Side-chain edits in a minibinder against an Rrf2 family regulator

The target was a bacterial transcriptional regulator of the Rrf2 family, or possibly one domain of it. The site comprised helices and adjoining loops, with a hydrophobic patch bordered by charged side chains.

Target sequence: MLKLTKKIDYGLLAIAYIAGNYGERVVNTKEIAEMYSIPVELLAKILQRMVKEGLITSVSGPKGGYSLSKSPSDITVAQIISALEGDLNILSCSEEANDKCYQFEKCNIRTPMQKLEYRIMDLLNKTKLEELIESYVPKPV

Starting design, an 86-residue helical minibinder: SEDLDDIIDEFVDEILELFDELGANDEEVRDVVEAAIKRAKRLAEEYRRRNPGGKVDRREFRRELSKEYAEAARKIREIVRRKRRQ

Structure prediction before any mutation:
């Protein structure tokens, strides 16, 4: 079965909510936790992880919270998942770097599963955070 | 000298895996999780205070968090079982 972990799910919800307020205000942890019914302390650890990875910025103080470190159009879903999982290595790249690996610089697309994983990673690398925010609908000009 | 936050992150990851296993999203479960993570953070602060030079006993800290996880998991499973019978 293909499904997202709760960590990725909660992380995507959180950063999409923050992105929806980009350029308007910072967003505090409690606000996000209440919106999505996420335990506050759990969400805090997820947000701290994204701060460490440079996706969001923490603002101190009683009116503090989080804001994006850059535009939602400059952040990919792959970057968000990498920040939360701490590792983007896809299965065959975890093998030793030896002569067999160097023959296939394209991440060794040898099996149907490797081809599928490559296409999934390509999709994640091309999907921008702005596409995930609530107001992302082609707007009438 | 060593950061205990990575061990707390492992603890948080284990709780998230339990959520995936049980499909739990309930106020009582959230309360148990919040208490457990707060306890883990307080334990980390206590360990840092004991060893301000940075020589924190990481193995002992992991053992304490394993106990916290086991207790939290027990409570969460009980809540889920009770609510399924309703």
């Amino acid at each position: 079965m293909l499904k997202l972990t709760k960590k990725i799910d909660y992380g995507l919800l959180a950063i999409a909510y923050i992105a929806g307020n980009y350029g308007e205000r910072v967003v505090n942890t409690k606000e996000i936790a209440e919106m999505y019914s996420i335990p506050v302390e759990l969400l805090a650890k997820i947000l701290q992880r994204m701060v460490k990875e440079g996706l969001i910025t923490s603002v101190s103080g009683p009116k503090g919270g989080y804001s994006l470190s850059k535009s939602p159009s400059d952040i990919t879903v792959a970057q968000i998942i990498s920040a939360l999982e701490g590792d983007l290595n896809i299965l065959s790249c975890s093998e030793e770097a030896n002569d067999k690996c160097y023959q296939f610089e394209k991440c060794n697309i040898r099996t149907p599963m490797q081809k599928l994983e490559y296409r999934i990673m390509d999709l994640l690398n091309k999907t921008k955070l702005e596409e995930l925010i609530e107001s992302y609908v082609p707007k009438p000009v | 000298s060593e950061d205990l936050d990575d061990i707390i992150d492992e603890f948080v990851d284990e709780i998230l895996e339990l959520f995936d296993e049980l499909g739990a999203n309930d106020e009582e479960v959230r309360d148990v999780v919040e208490a457990a993570i707060k306890r883990a953070k307080r334990l980390a602060e206590e360990y840092r205070r004991r060893n301000p030079g940075g020589k924190v006993d990481r193995r002992e800290f992991r053992r304490e968090l394993s106990k916290e996880y086991a207790e939290a998991a027990r409570k969460i499973r009980e809540i889920v079982r009770r609510k399924r019978r309703q």

Binding was never measured, and all structures and outcomes described here are computational predictions. Initially, binder helix 1 lay against target T5, K6, K7, Y10, P39, L42 and K45, while helix 2 covered the stretch from target S37 to L42. Each candidate was made from, and compared with, the best design at that point, termed the current lead.

1. E34N replaced a helix 2 glutamate that hydrogen-bonded to the backbone of target V40. In the model, the edit rendered the binder far stickier toward the target. Asparagine kept that bond, added another to the backbone of target E41 and rested against P39 and E41, while binder D9 gained a backbone hydrogen bond with target R49. A short, neutral amide probably suited this backbone better than an acid beside E41. The edit was carried forward.

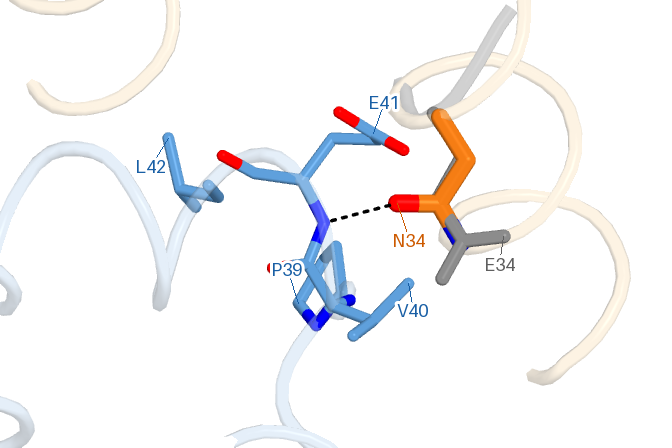
E34N beside target P39, V40, E41 and L42, with the old side chain gray, the new one orange and target residues blue. Only one of the repeated predictions is pictured each time, with dashes for its possible hydrogen bonds; the text goes by what most predictions agree on, which may be fewer bonds.

2. D20H altered a helix 1 aspartate that touched target T5 and K6 and hydrogen-bonded to the K6 backbone. Introducing it decreased predicted affinity. Histidine still touched K6 but lost the bond and the T5 contact, and binder L16 left target Y10. The compact carboxylate was probably the better acceptor for that backbone.

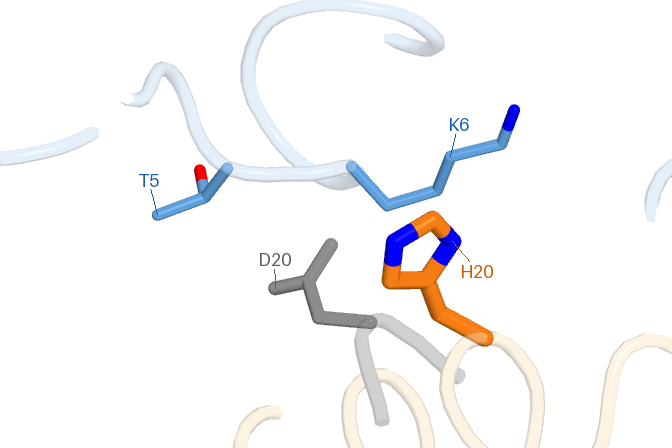
D20H with target T5 and K6.

3. I37R exchanged a helix 2 isoleucine lying against target E41 and L42. The candidate was predicted to be a far weaker binder than the current lead. It could not be placed reliably on the target, perhaps because a long, charged side chain disrupted the hydrophobic fit against L42.

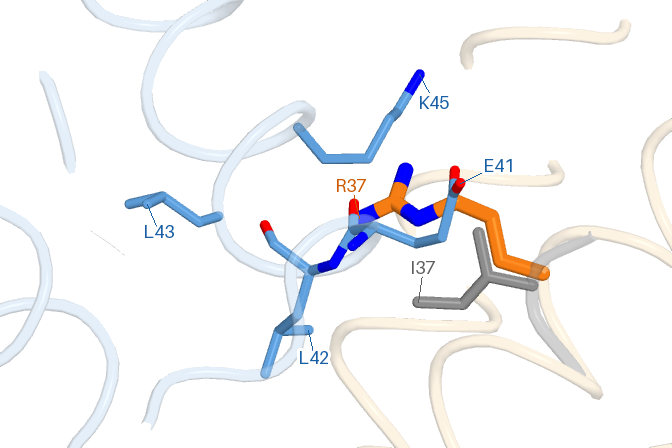
I37R superimposed on the earlier design's pose, with target E41, L42, L43 and K45.

4. D13E lengthened a helix 1 aspartate that formed salt bridges with target K7 and R49. Relative to the current lead, it made the modelled interaction weaker. Glutamate paired with K7 alone, and binder D9 also lost its bond to R49. The shorter acid seemed better placed to reach both basic residues.

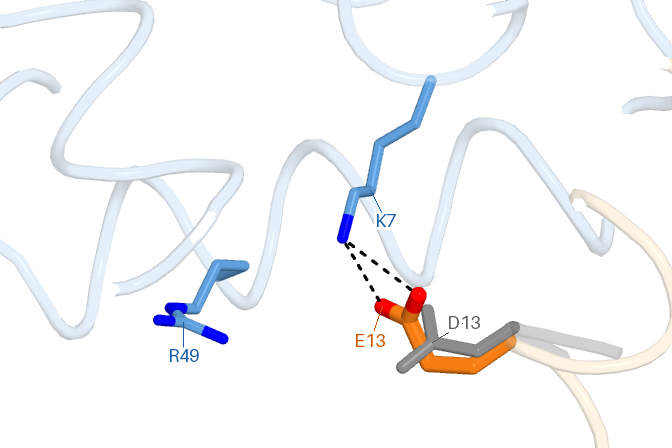
D13E with target K7 and R49.

5. N25S changed a binder loop residue that only grazed target S37. With it in place, the target was predicted to be engaged less well than by the current lead. Serine made no persistent contact, and binder F19 and R30 parted from target P39 and S37, respectively. Asparagine may have helped to position these neighbours.

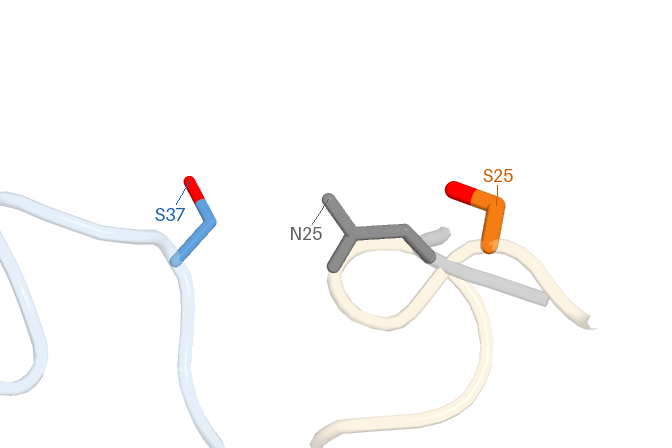
N25S with target S37.

6. V12D put an acid in place of a helix 1 valine resting on target K45. The edit rendered the modelled binder far less sticky. Although aspartate formed a salt bridge with K45, contacts were lost between binder D9 and target R49, binder F19 and target K6, and binder D20 and target T5. A new charge pair apparently could not replace the fit of a small hydrophobic group.

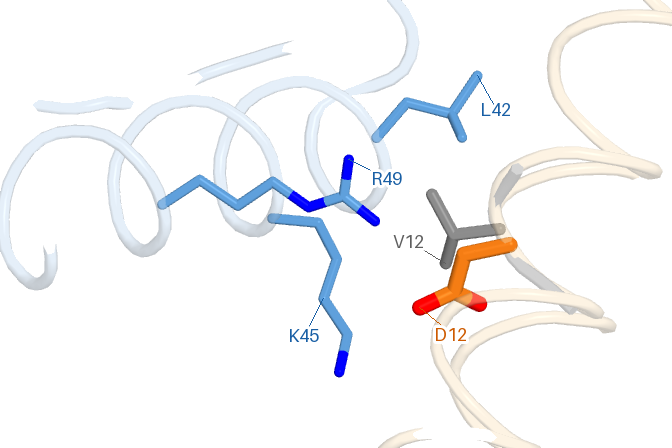
V12D with target L42, K45 and R49.

7. R30L replaced a helix 2 arginine that lay along target S37, I38 and P39. Introducing it greatly decreased computed affinity. Leucine reached only P39. Binder K41 gained contact with target K45, but binder L16 and F19 lost target Y10 and P39, respectively. A hydrophobic residue beside this target loop may have unsettled the nearby packing.

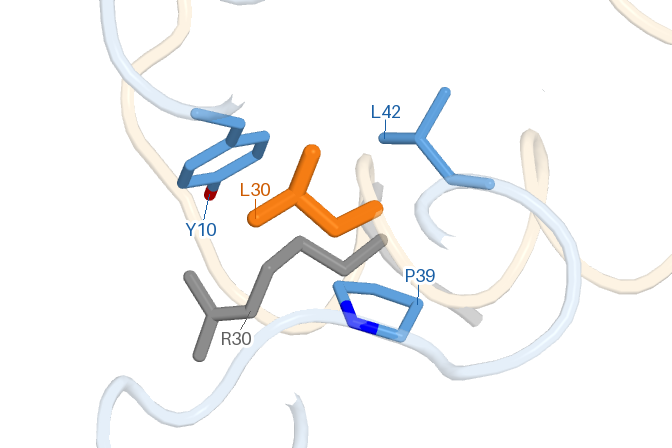
R30L with target Y10, P39 and L42, the old binder superimposed on the new pose.

8. I37E placed an acid where the binder's isoleucine met target E41 and L42. The candidate was expected to bind far more weakly than the current lead. No dependable binding arrangement emerged. Loss of hydrophobic packing was again the likely cause, possibly compounded by repulsion from target E41.

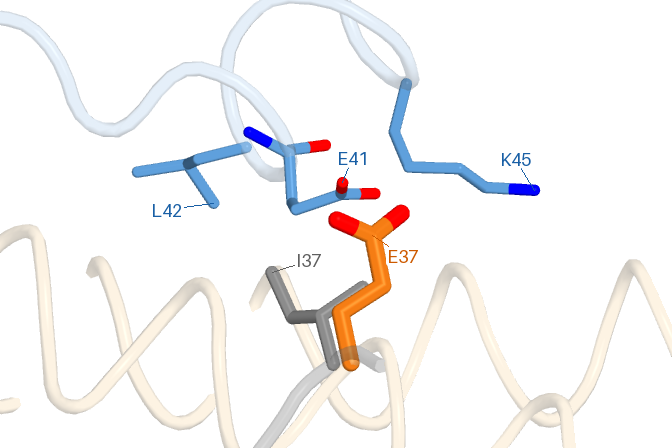
I37E superimposed on the earlier design's pose, with target E41, L42 and K45.

9. F19Y added a hydroxyl to a helix 1 ring that contacted target K6, Y10 and P39. Compared with the current lead, it weakened the predicted interaction. Tyrosine retained Y10 and P39 but not K6, and the bond from binder D9 to target R49 disappeared. The position may have poorly accommodated extra bulk or polarity.

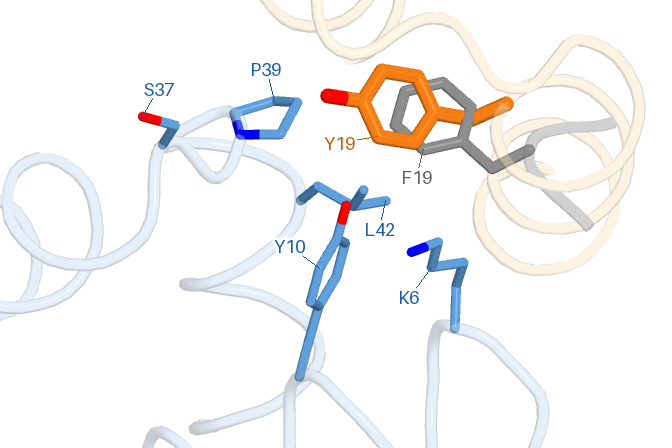
F19Y with target K6, Y10, S37, P39 and L42.

10. I37N substituted a neutral amide for the binder isoleucine adjoining target E41 and L42. With this edit, modelled engagement of the target was far worse, and the binder's placement was uncertain. Since basic, acidic and neutral polar replacements fared alike, hydrophobic character was probably what this position required.

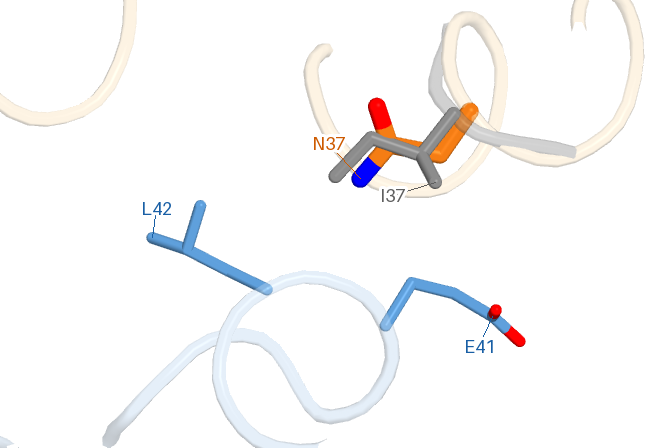
I37N superimposed on the earlier design's pose, with target E41 and L42.

11. F19L removed the binder's aromatic ring from its place against target K6, Y10 and P39. The edit was predicted to render the binder stickier. Leucine touched only K6, while binder V33 gained contact with target L42. Together with the tyrosine result, this suggested that a smaller hydrophobic residue let helix 2 settle more closely. The candidate became the current lead.

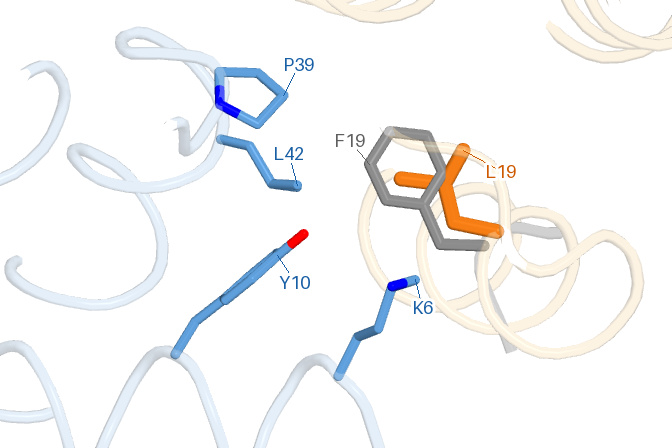
F19L with target K6, Y10, P39 and L42.

12. K38R exchanged a helix 2 lysine that leaned on target E41. Introducing it left predicted affinity essentially unchanged. Arginine kept the contact and added a salt bridge with E41, whose benefit may have been offset by the cost of shedding water. The edit was not retained.

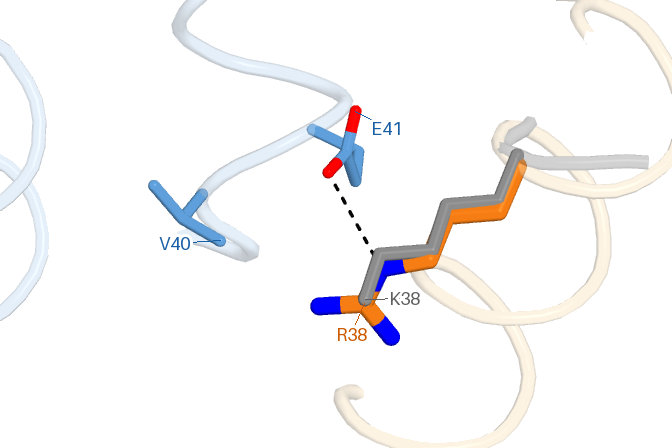
K38R with target V40 and E41.

13. R30D reversed the charge of the binder arginine spanning target S37, I38 and P39. The candidate was computed to bind about as well as the current lead and was not adopted. Aspartate touched only P39; binder A24 gained a backbone hydrogen bond with target K6, while binder D9 lost its own with target R49. Leucine had given up the same loop contacts at much greater cost, so polarity may have mattered more than reach, although the intervening F19L edit complicated the comparison.

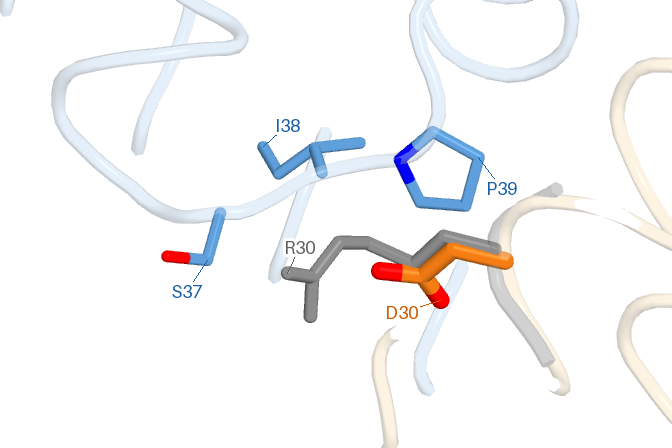
R30D with target S37, I38 and P39.

14. V12L enlarged the binder valine that abutted target K45. Relative to the current lead, it made the predicted interaction far weaker. Leucine kept K45 and, along with binder I15, reached target L42. However, binder D13 switched from target R49 to K45, binder D9 lost its bond to R49, and binder N34 lost its bond to the target E41 backbone. The added bulk probably displaced these polar contacts.

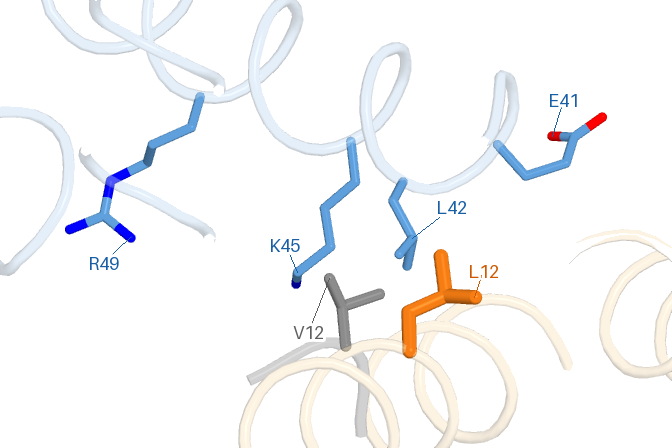
V12L with target E41, L42, K45 and R49.

15. V12E replaced the same valine, next to target K45, with a long acid. With it in place, the model engaged the target far less well. Glutamate still touched K45, but the binder sat differently on the target. All three replacements were consistent with a need for a small, nonpolar side chain.

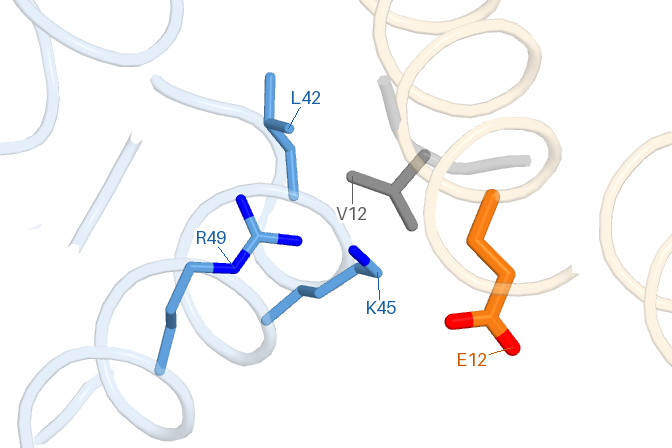
V12E with target L42, K45 and R49.

16. K41D reversed the charge of a helix 2 lysine that formed a salt bridge with target E41. In the prediction, it rendered the binder stickier. Aspartate paired with target K45, which gave up its salt bridge with binder D9 and gained contact with binder I37. This rearrangement apparently outweighed the like charge of target E41 nearby. The edit was carried forward.

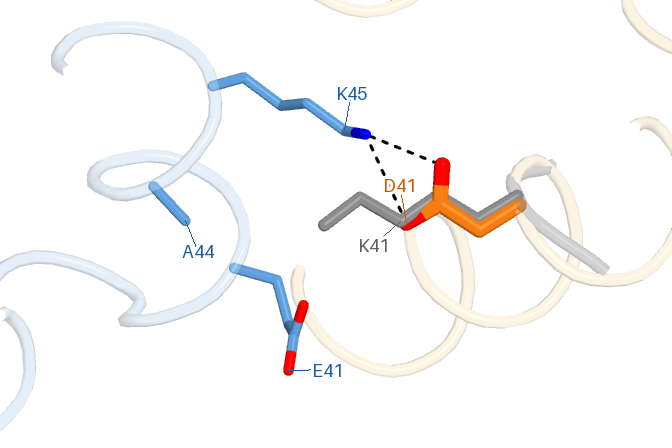
K41D with target E41, A44 and K45.

17. E64V altered a helix 3 glutamate that had no lasting contact with the target. Introducing it left computed affinity about the same. Valine made no stable contact either, as expected for a position away from the interface, and the current lead was kept.

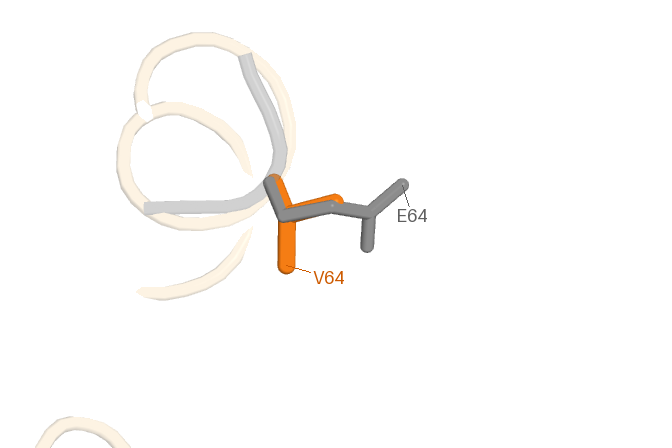
E64V, with no target residue near enough to be drawn.

18. N34K replaced the binder asparagine that touched target P39 and E41 and hydrogen-bonded to the V40 and E41 backbone. The candidate was predicted to be a far weaker binder than the current lead. Lysine merely rested against E41, and binder R30 lost target I38. As with the original glutamate, a long, charged side chain seemed a poor match for this backbone.

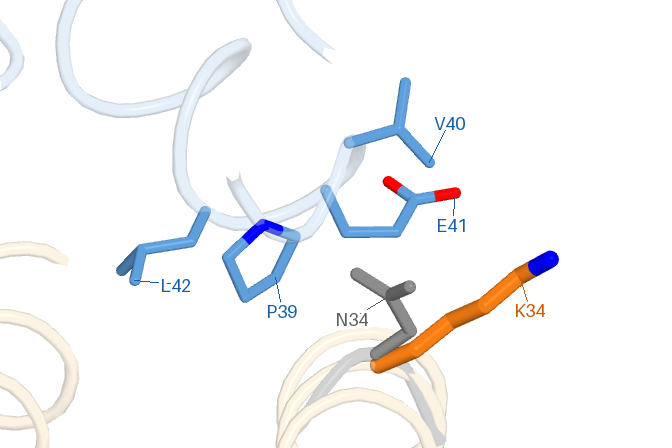
N34K with target P39, V40, E41 and L42.

The best design overall carried F19L/E34N/K41D. It had a confidently modelled interface and was predicted to bind far better than the starting design.

Final sequence: SEDLDDIIDEFVDEILELLDELGANDEEVRDVVNAAIKRADRLAEEYRRRNPGGKVDRREFRRELSKEYAEAARKIREIVRRKRRQ

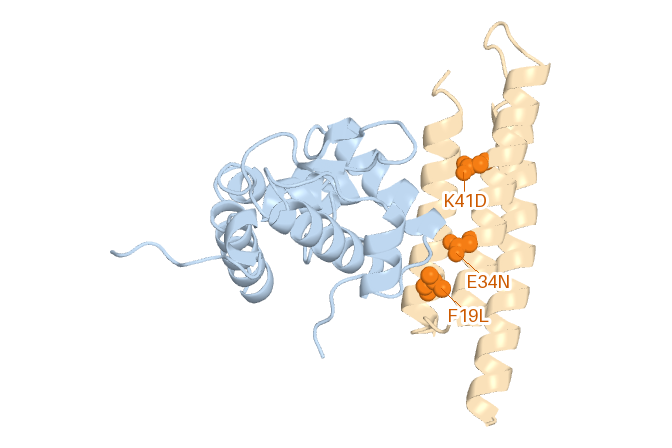
The whole final complex, with the target pale blue, the binder pale orange and side chains that differ from the start as orange spheres.

The predictions favored a closely fitted hydrophobic centre on the binder: isoleucine at 37 against target L42, valine at 12 against target K45, and leucine in preference to an aromatic ring at 19. Binder L16 and V33 also packed there but were not varied. Around this centre, short polar side chains were preferred, with binder N34 and D20 bonding to the target backbone, binder D13 bridging target K7 and R49, and binder D41 pairing with target K45. Asparagine was favored over serine at binder position 25, while position 30 accepted either charge and position 38 either lysine or arginine. The changes to avoid, according to the predictions, were polar residues at 37, larger or acidic ones at 12, leucine at 30, and longer or bulkier side chains at 13, 19, 20 and 34, even where they offered a new contact.